Designing a helical binder for an ArsR family regulator

A phenylalanine stands among the leucines and isoleucines of our target, an ArsR family transcriptional regulator from Thermoprotei, and its ring meets two helices of the starting minibinder. Every structure and binding verdict here comes from prediction, with nothing measured.

Target: MNEGLFLIEQILSSKNRIRILKYLLAKEKANITMISRELNIHHLNAIEHLVFLEKKGIVRRKKYGKVTIFSLNNSNPIVYSLKKFLEEIGEI

Starting binder: DEKEDTILQAKLMAGYFLSKLYSKAKESGMSEEKFEKFSEGFSKELLAMVKEFKKKKKFNEKEFNNAHAKLLEKGQKVFEKLLKKQ

Here is the predicted structure of the unmutated complex.
């Protein structure tokens, strides 16, 4: 076990957060209702995970009037690498 | 499904693992081609492991996670040997 992996291990420590992350890696962006409905995750729980991912620089949010869109931060090397790897292995 | 979530977690961790090794390969002057062949081999082993576990009558998460950890350890050792040979 290597403590130097804490950031990525923290990101991947929740099954619902992992499912949200994969959804966005495949779809690029979504609002909270799409994520909650498609993944069958309660709105508050989904919001908590998206806020966590935003604080870690994995996603960003932008408001279009009353609608908030969460999208991948493709400038983040972790996001780029995970997306590329999942594509290479056919996961997305 | 707990099985698919566990497998997804392992795949994402493997992706991160490879990204860290790529950074080390670049720092060490390893060619893109050499790292790509290593990465392809590792990815094939990962997918073979996942396929093997999916065929089992019962998915044992602890056994799967242990096999995944051993795969990462093996990959690290193979990578280190490649660094010494350049």
């Amino acid at each position: 076990m290597n403590e130097g992996l804490f950031l990525i291990e923290q990101i991947l420590s929740s099954k619902n957060r992992i499912r949200i992350l994969k959804y966005l890696l495949a779809k690029e962006k979504a609002n909270i209702t799409m994520i909650s409905r498609e993944l069958n995750i309660h709105h508050l729980n989904a919001i908590e995970h998206l806020v966590f991912l935003e604080k870690k620089g994995i996603v960003r949010r932008k408001k279009y009037g009353k609608v908030t869109i969460f999208s991948l931060n493709n400038s983040n090397p972790i996001v780029y690498s995970l997306k590329k790897f999942l594509e290479e292995i056919g996961e997305i | 499904d707990e099985k698919e979530d566990t497998i997804l977690q392992a795949k994402l961790m493997a992706g991160y693992f490879l990204s860290k090794l790529y950074s080390k390969a670049k720092e060490s002057g390893m060619s893109e081609e050499k790292f790509e062949k290593f990465s392809e081999g590792f990815s094939k082993e990962l997918l073979a492991m996942v396929k093997e576990f999916k065929k089992k009558k019962k998915f044992n998460e602890k056994e799967f996670n242990n096999a995944h950890a051993k795969l990462l350890e093996k990959g690290q050792k193979v990578f280190e040997k490649l660094l010494k040979k350049q």

That ring is target Phe85. The binder's first helix also crosses target Leu5, Ile8, Leu12 and Leu82, while its second reaches Ile89. We compare each mutant with the reference, the best design so far.

The first mutant changes lysine 11 to methionine, methionine 13 to phenylalanine, tyrosine 16 to phenylalanine and serine 43 to leucine. With these edits, the binder is predicted to fall far below the reference. No reliable placement emerges, so we know only the old contacts. Binder Lys11 forms a salt bridge with target Glu91, which uncharged methionine cannot keep, but any of the edits could be responsible.

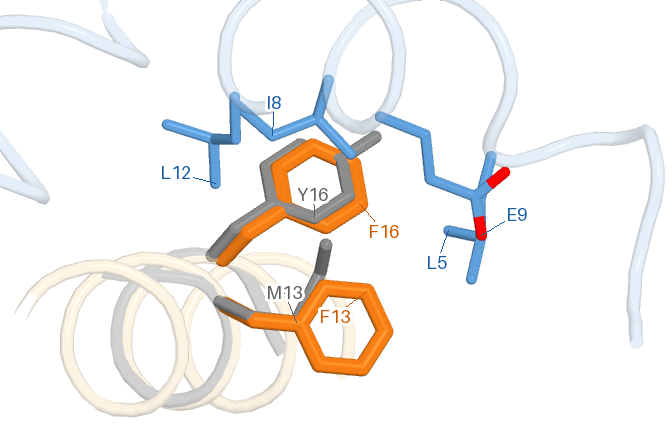
Tyrosine 16 and methionine 13 to phenylalanine, overlaid on the earlier pose by target Ile8 and Leu12, with old side chains gray, new ones orange and target residues blue. Dashes in these pictures mark polar contacts in a single prediction; the description keeps to bonds found in a majority of the models.

Next come tyrosine 16 to tryptophan, leucine 18 to methionine, serine 19 to leucine and serine 43 to aspartate. Once these are made, the binder is expected to grip much more loosely. Its position is unresolved. Binder Tyr16 originally rests against target Leu5 and Ile8, and Leu18 against Phe85; either fit may be disturbed.

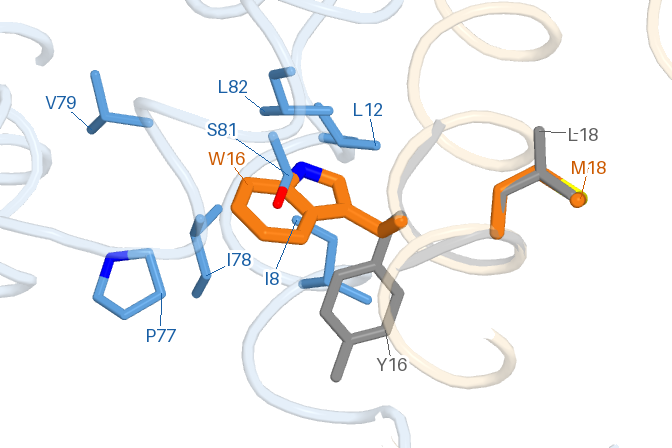
Tyrosine 16 to tryptophan and leucine 18 to methionine, overlaid on the earlier pose near target Ile8 and Leu82.

Carrying leucine 12 to glutamate, methionine 13 to phenylalanine, glycine 15 to alanine and leucine 47 to histidine, the modelled complex appears far less stable. The binder finds no dependable pose. Its Leu12 normally sits among target Leu12, Ile18, Leu82 and Leu86, where burying a charge would be costly, though that edit is not isolated.

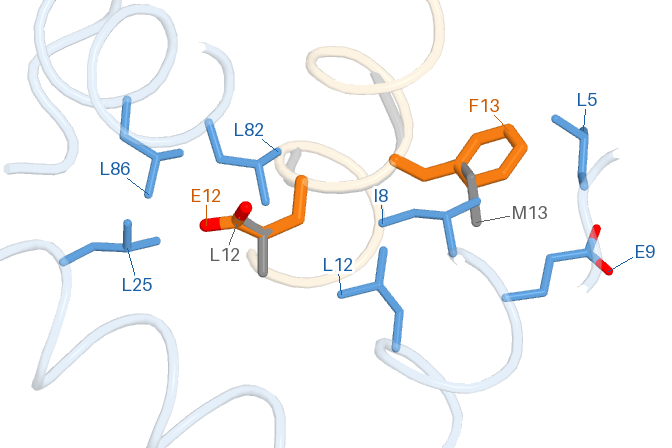
Leucine 12 to glutamate and methionine 13 to phenylalanine, overlaid on the earlier pose by target Leu12 and Leu86.

The tyrosine 16 to histidine mutant is predicted to be much less able to bind. This edit alone leaves the pose uncertain. A smaller, more polar ring probably suits the greasy surface of target Leu5 and Ile8 poorly.

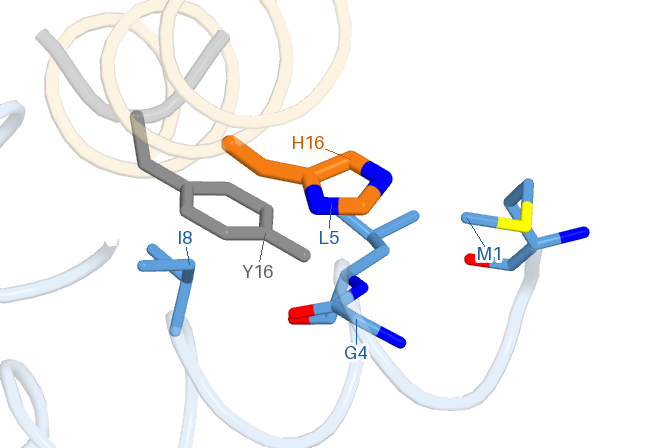
Tyrosine 16 to histidine beside target Leu5 and Ile8.

With leucine 18 to phenylalanine in place, the binder is predicted to underperform the reference. Both side chains touch target Phe85, but binder Tyr16 now trades target Leu5 for Ile11, and binder Ser19 and Lys20 reach Ile78. The larger ring may nudge the helix, though the contacts do not explain the loss.

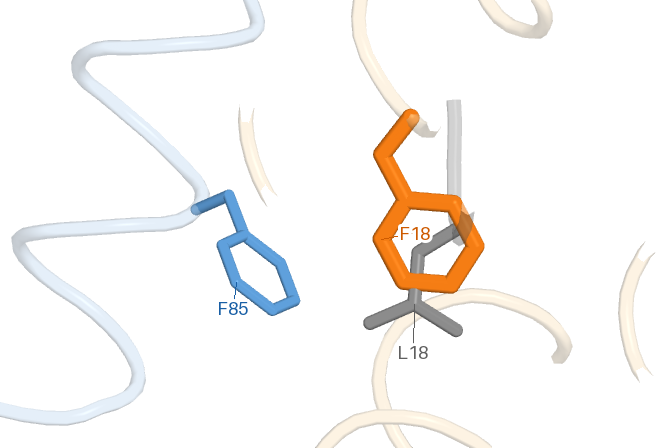
Leucine 18 to phenylalanine beside target Phe85.

Once the edit leucine 46 to phenylalanine is made, the computed grip is far looser. Binder Leu46 meets target Phe85 from the second helix, and its replacement yields no trustworthy complex. Perhaps a rigid ring has too little room here.

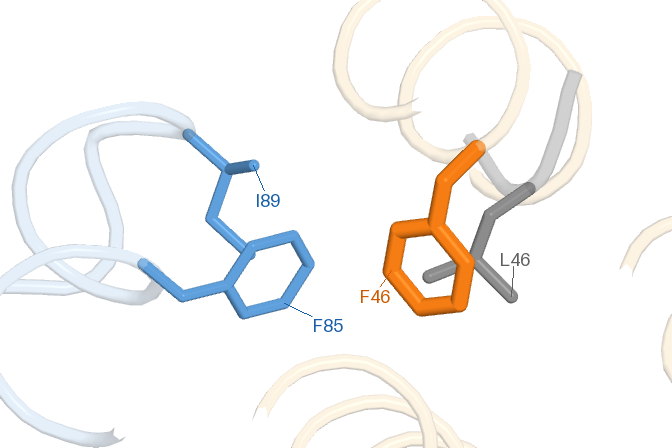
Leucine 46 to phenylalanine near target Phe85 and Ile89.

Carrying leucine 12 to phenylalanine, tyrosine 16 to methionine, serine 19 to arginine and leucine 47 to lysine, the predicted complex appears much less stable. No clear arrangement forms. Binder Leu47 ordinarily covers target Ile89, a poor partner for a charged lysine, but we cannot separate the edits.

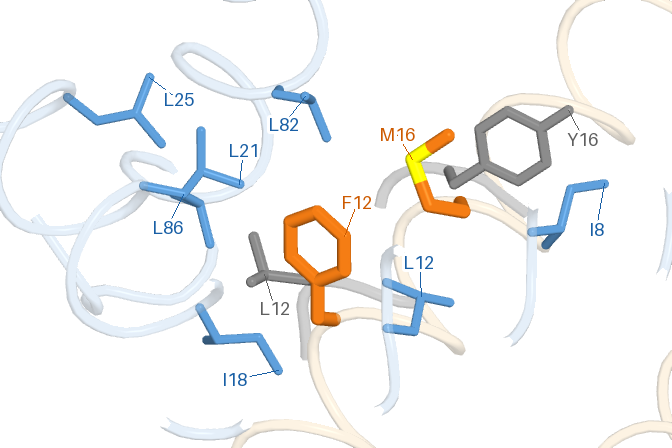
Leucine 12 to phenylalanine and tyrosine 16 to methionine near target Ile8, Leu12 and Leu82.

The mutant with methionine 13 to lysine, tyrosine 16 to leucine, lysine 20 to tyrosine and tyrosine 22 to glutamine is predicted to be better able to bind. It becomes the reference. The pose shifts, and binder Leu16 leaves target Leu5 to nestle among Ile8, Ile11, Leu12 and Leu82. Binder Lys13 retains methionine's contact with target Ile8 and Leu12. Two previously idle positions join in: binder Tyr20 touches target Gly4, and Gln22 hydrogen bonds to Ser81. Binder Ser19 gains hydrogen bonds to the target backbone at Ile78 and Leu82, while binder Leu46 slips away from Phe85. The credit belongs to the set.

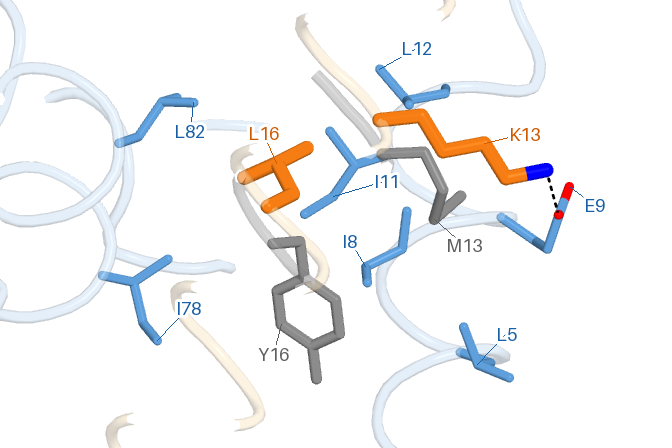
Tyrosine 16 to leucine and methionine 13 to lysine by target Ile8, Ile11, Leu12 and Leu82.

With leucine 16 to alanine in place, the binder is expected to trail the new reference badly. Alanine reaches only target Ile8, and binder Ser19 loses its hold on Ile78. Leucine apparently fills a hydrophobic hollow that a methyl group leaves mostly empty.

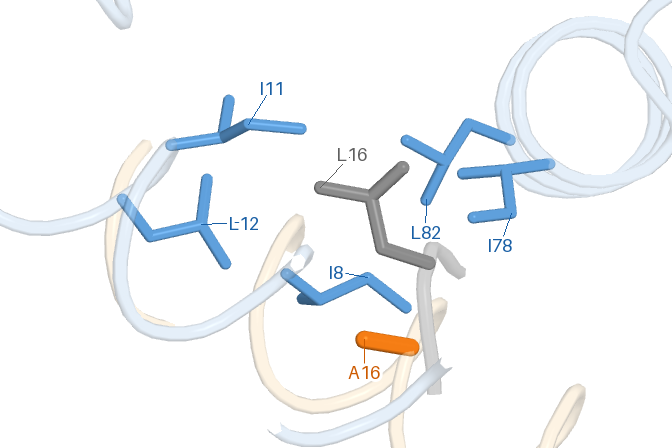
Leucine 16 to alanine amid target Ile8, Ile11, Leu12 and Leu82.

Now take leucine 12 to phenylalanine, lysine 13 to phenylalanine, phenylalanine 17 to methionine and glutamine 22 to serine. Once these are made, the predicted grip is about as tight as before, and the reference stays. Binder Phe12 spreads beyond target Leu86 to neighbors including Ile18, Leu21 and Leu25, and Phe13 adds Leu5 and Glu9. However, binder Met17 gives up target Leu5, and Ser22 loses the hydrogen bond to Ser81. Gains and losses may cancel.

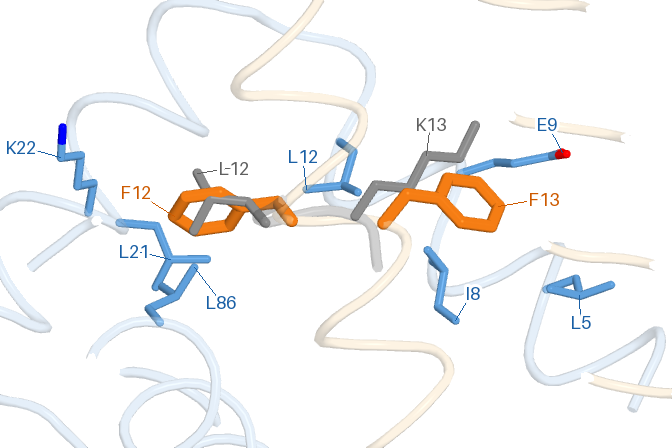
Leucine 12 and lysine 13 to phenylalanine near target Leu5, Leu21 and Leu86.

Carrying alanine 14 to lysine, the modelled complex appears far less stable. Binder Ala14 only grazes target Phe85, yet with lysine no convincing pose remains. A long, charged side chain probably cannot fit beside that ring.

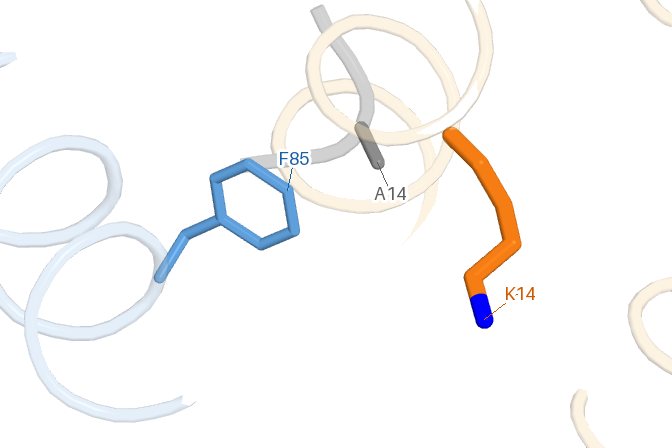
Alanine 14 to lysine beside target Phe85.

The leucine 8 to phenylalanine mutant is predicted to be much better able to bind, and becomes the reference. Binder Phe8 keeps leucine's contact with target Lys22 but drops Glu91, while binder Leu12 moves from target Leu86 to Leu82. A flat ring may lie well along lysine's hydrocarbon stem, although these modest changes hardly explain so large a gain.

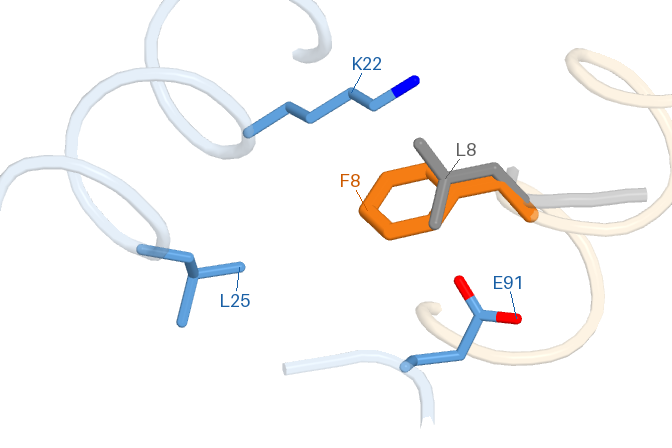
Leucine 8 to phenylalanine near target Lys22, Leu25 and Glu91.

With phenylalanine 8 to methionine, leucine 12 to tyrosine, leucine 16 to isoleucine and leucine 46 to alanine, the binder is predicted to fall well short of the reference. It cannot be placed reliably. Binder Leu12 and Leu16 both lean on target Leu12 and Leu82, so reshaping them together may spoil that shared fit.

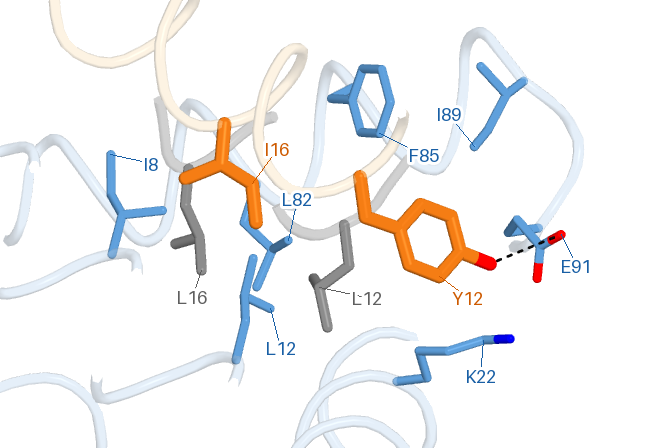
Leucine 12 to tyrosine and leucine 16 to isoleucine by target Ile8, Leu12 and Leu82.

Once phenylalanine 8 to glutamate, lysine 13 to asparagine, leucine 16 to proline and leucine 72 to valine are made, the expected grip is far looser. Again the pose is undefined. Proline tends to break helices, and here it replaces the leucine against target Ile8, Leu12 and Leu82, making it one plausible culprit.

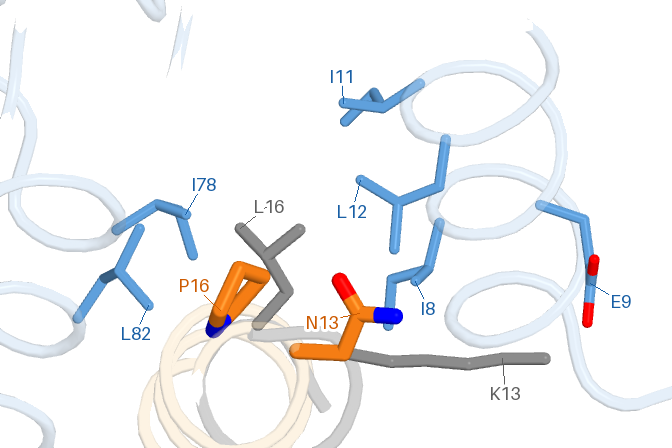
Leucine 16 to proline and lysine 13 to asparagine, overlaid on the earlier pose near target Ile8 and Leu12.

Carrying alanine 69 to aspartate, the computed complex appears about as stable as the reference, which stays. Neither side chain on the binder's third helix engages the target, which probably explains the tolerance, although binder Lys13 loses target Ile8.

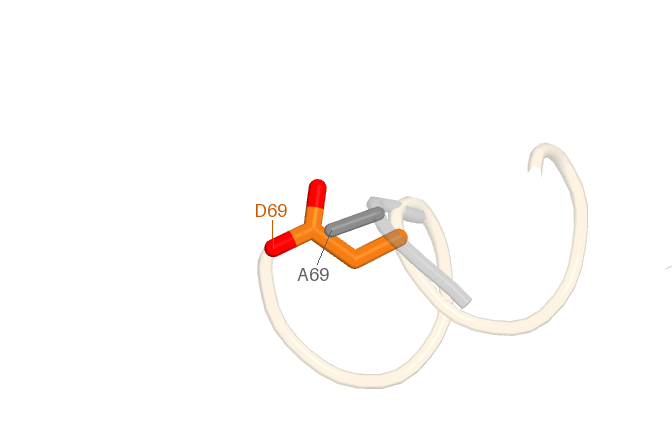
Alanine 69 to aspartate, with no target residue close enough to draw.

The phenylalanine 8 to isoleucine mutant is predicted to be much less able to bind. Isoleucine still touches target Lys22, but binder Leu12 loses Leu82. Since leucine also fares worse here, hydrophobicity alone seems insufficient, and the ring's size or shape likely matters.

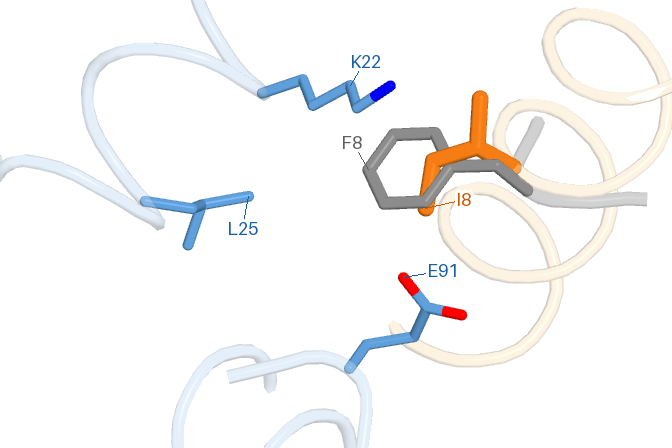
Phenylalanine 8 to isoleucine near target Lys22, Leu25 and Glu91.

With glutamine 9 to tryptophan, leucine 16 to isoleucine, serine 43 to tyrosine and glutamine 76 to lysine, the binder is predicted to lag far behind. No settled complex appears. Binder Gln9 lies against target Ile18 and Ser43 skims Phe85, so large rings could crowd either spot; isoleucine may also fit the hollow differently.

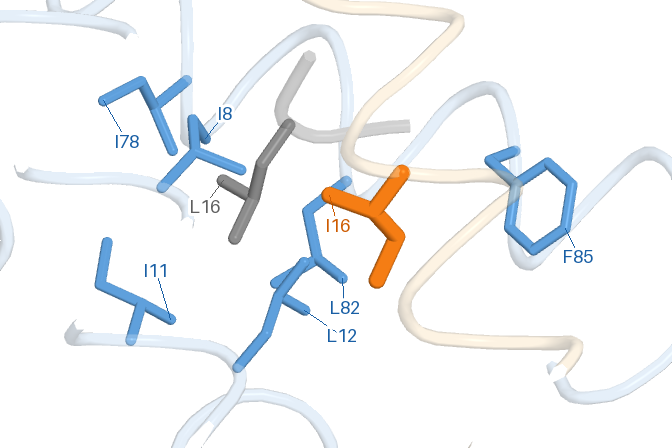
Leucine 16 to isoleucine amid target Ile8, Leu12 and Leu82.

Once aspartate 1 to serine, aspartate 5 to glutamate, tyrosine 20 to phenylalanine and asparagine 66 to lysine are made, the modelled grip is about unchanged. We keep the reference. Binder Phe20 extends from target Gly4 to Leu7, Ile8 and Ile78, while the other new residues make no lasting contact. Touching more residues need not improve a design.

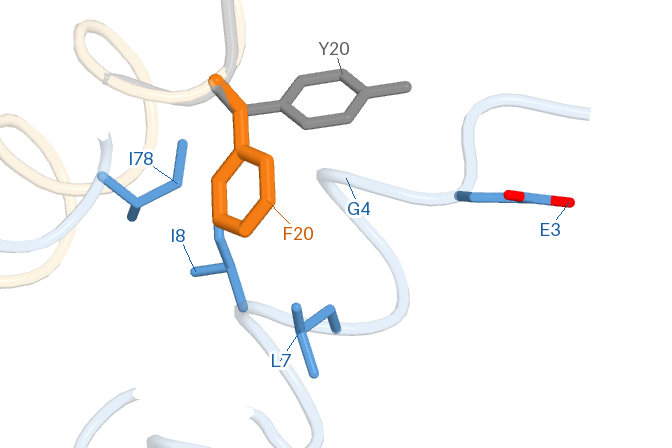
Tyrosine 20 to phenylalanine near target Gly4, Leu7, Ile8 and Ile78.

Carrying glutamine 9 to arginine, serine 19 to alanine, serine 23 to leucine and asparagine 60 to aspartate, the predicted complex appears more stable, and these edits are kept. Binder Arg9 retains target Ile18 and adds a hydrogen bond to the backbone of target Leu12. Binder Ala19 surrenders serine's hydrogen bonds but stays against target Ile78. Binder Leu23 covers target Pro77 and Ile78, where serine only brushed the latter, and Asp60 remains outside the interface. Broader hydrophobic coverage may help, but no edit is tested alone.

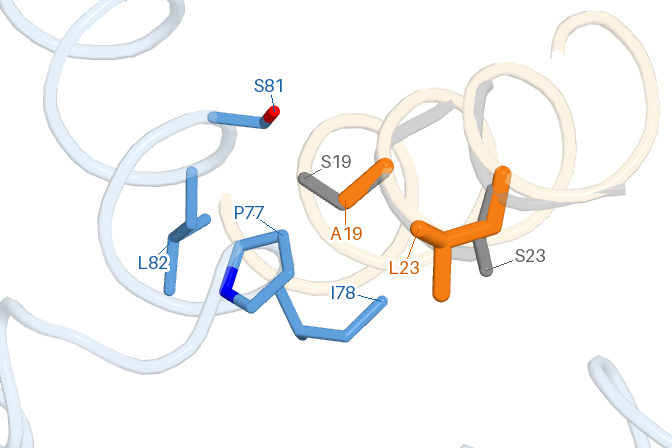
Serine 19 to alanine and serine 23 to leucine by target Pro77 and Ile78.

This mutant is the best overall, predicted to bind far better than the start, with a confidently modelled interface.

Final binder: DEKEDTIFRAKLKAGLFLAYLQLKAKESGMSEEKFEKFSEGFSKELLAMVKEFKKKKKFDEKEFNNAHAKLLEKGQKVFEKLLKKQ

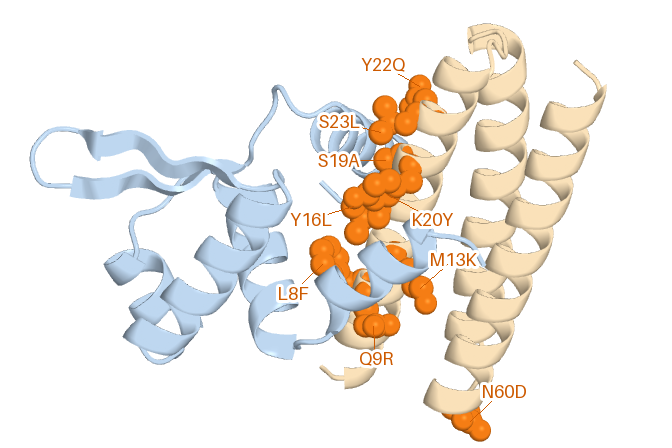
The final complex, with the target pale blue, the binder pale orange and side chains that differ from the start as orange spheres.

The predictions favor a helix that lays well-fitted hydrophobic side chains along this target. Single edits give the clearest evidence: phenylalanine at binder position 8 against target Lys22, and leucine at 16 among target Ile8, Leu12 and Leu82. Binder Leu12 shares that surface, while Ala19, Tyr20 and Leu23 cover target Ile78, and Leu47 meets Ile89. Polar partners line the edges, with binder Lys11 and Lys13 pairing with target Glu91 and Glu9, Arg9 bonding to the target backbone, and Gln22 to Ser81.

The predictions disfavor alanine or histidine at binder position 16 and isoleucine at 8. Around target Phe85, they favor keeping binder position 14 small and uncharged, and keeping leucine rather than phenylalanine at 18 and 46.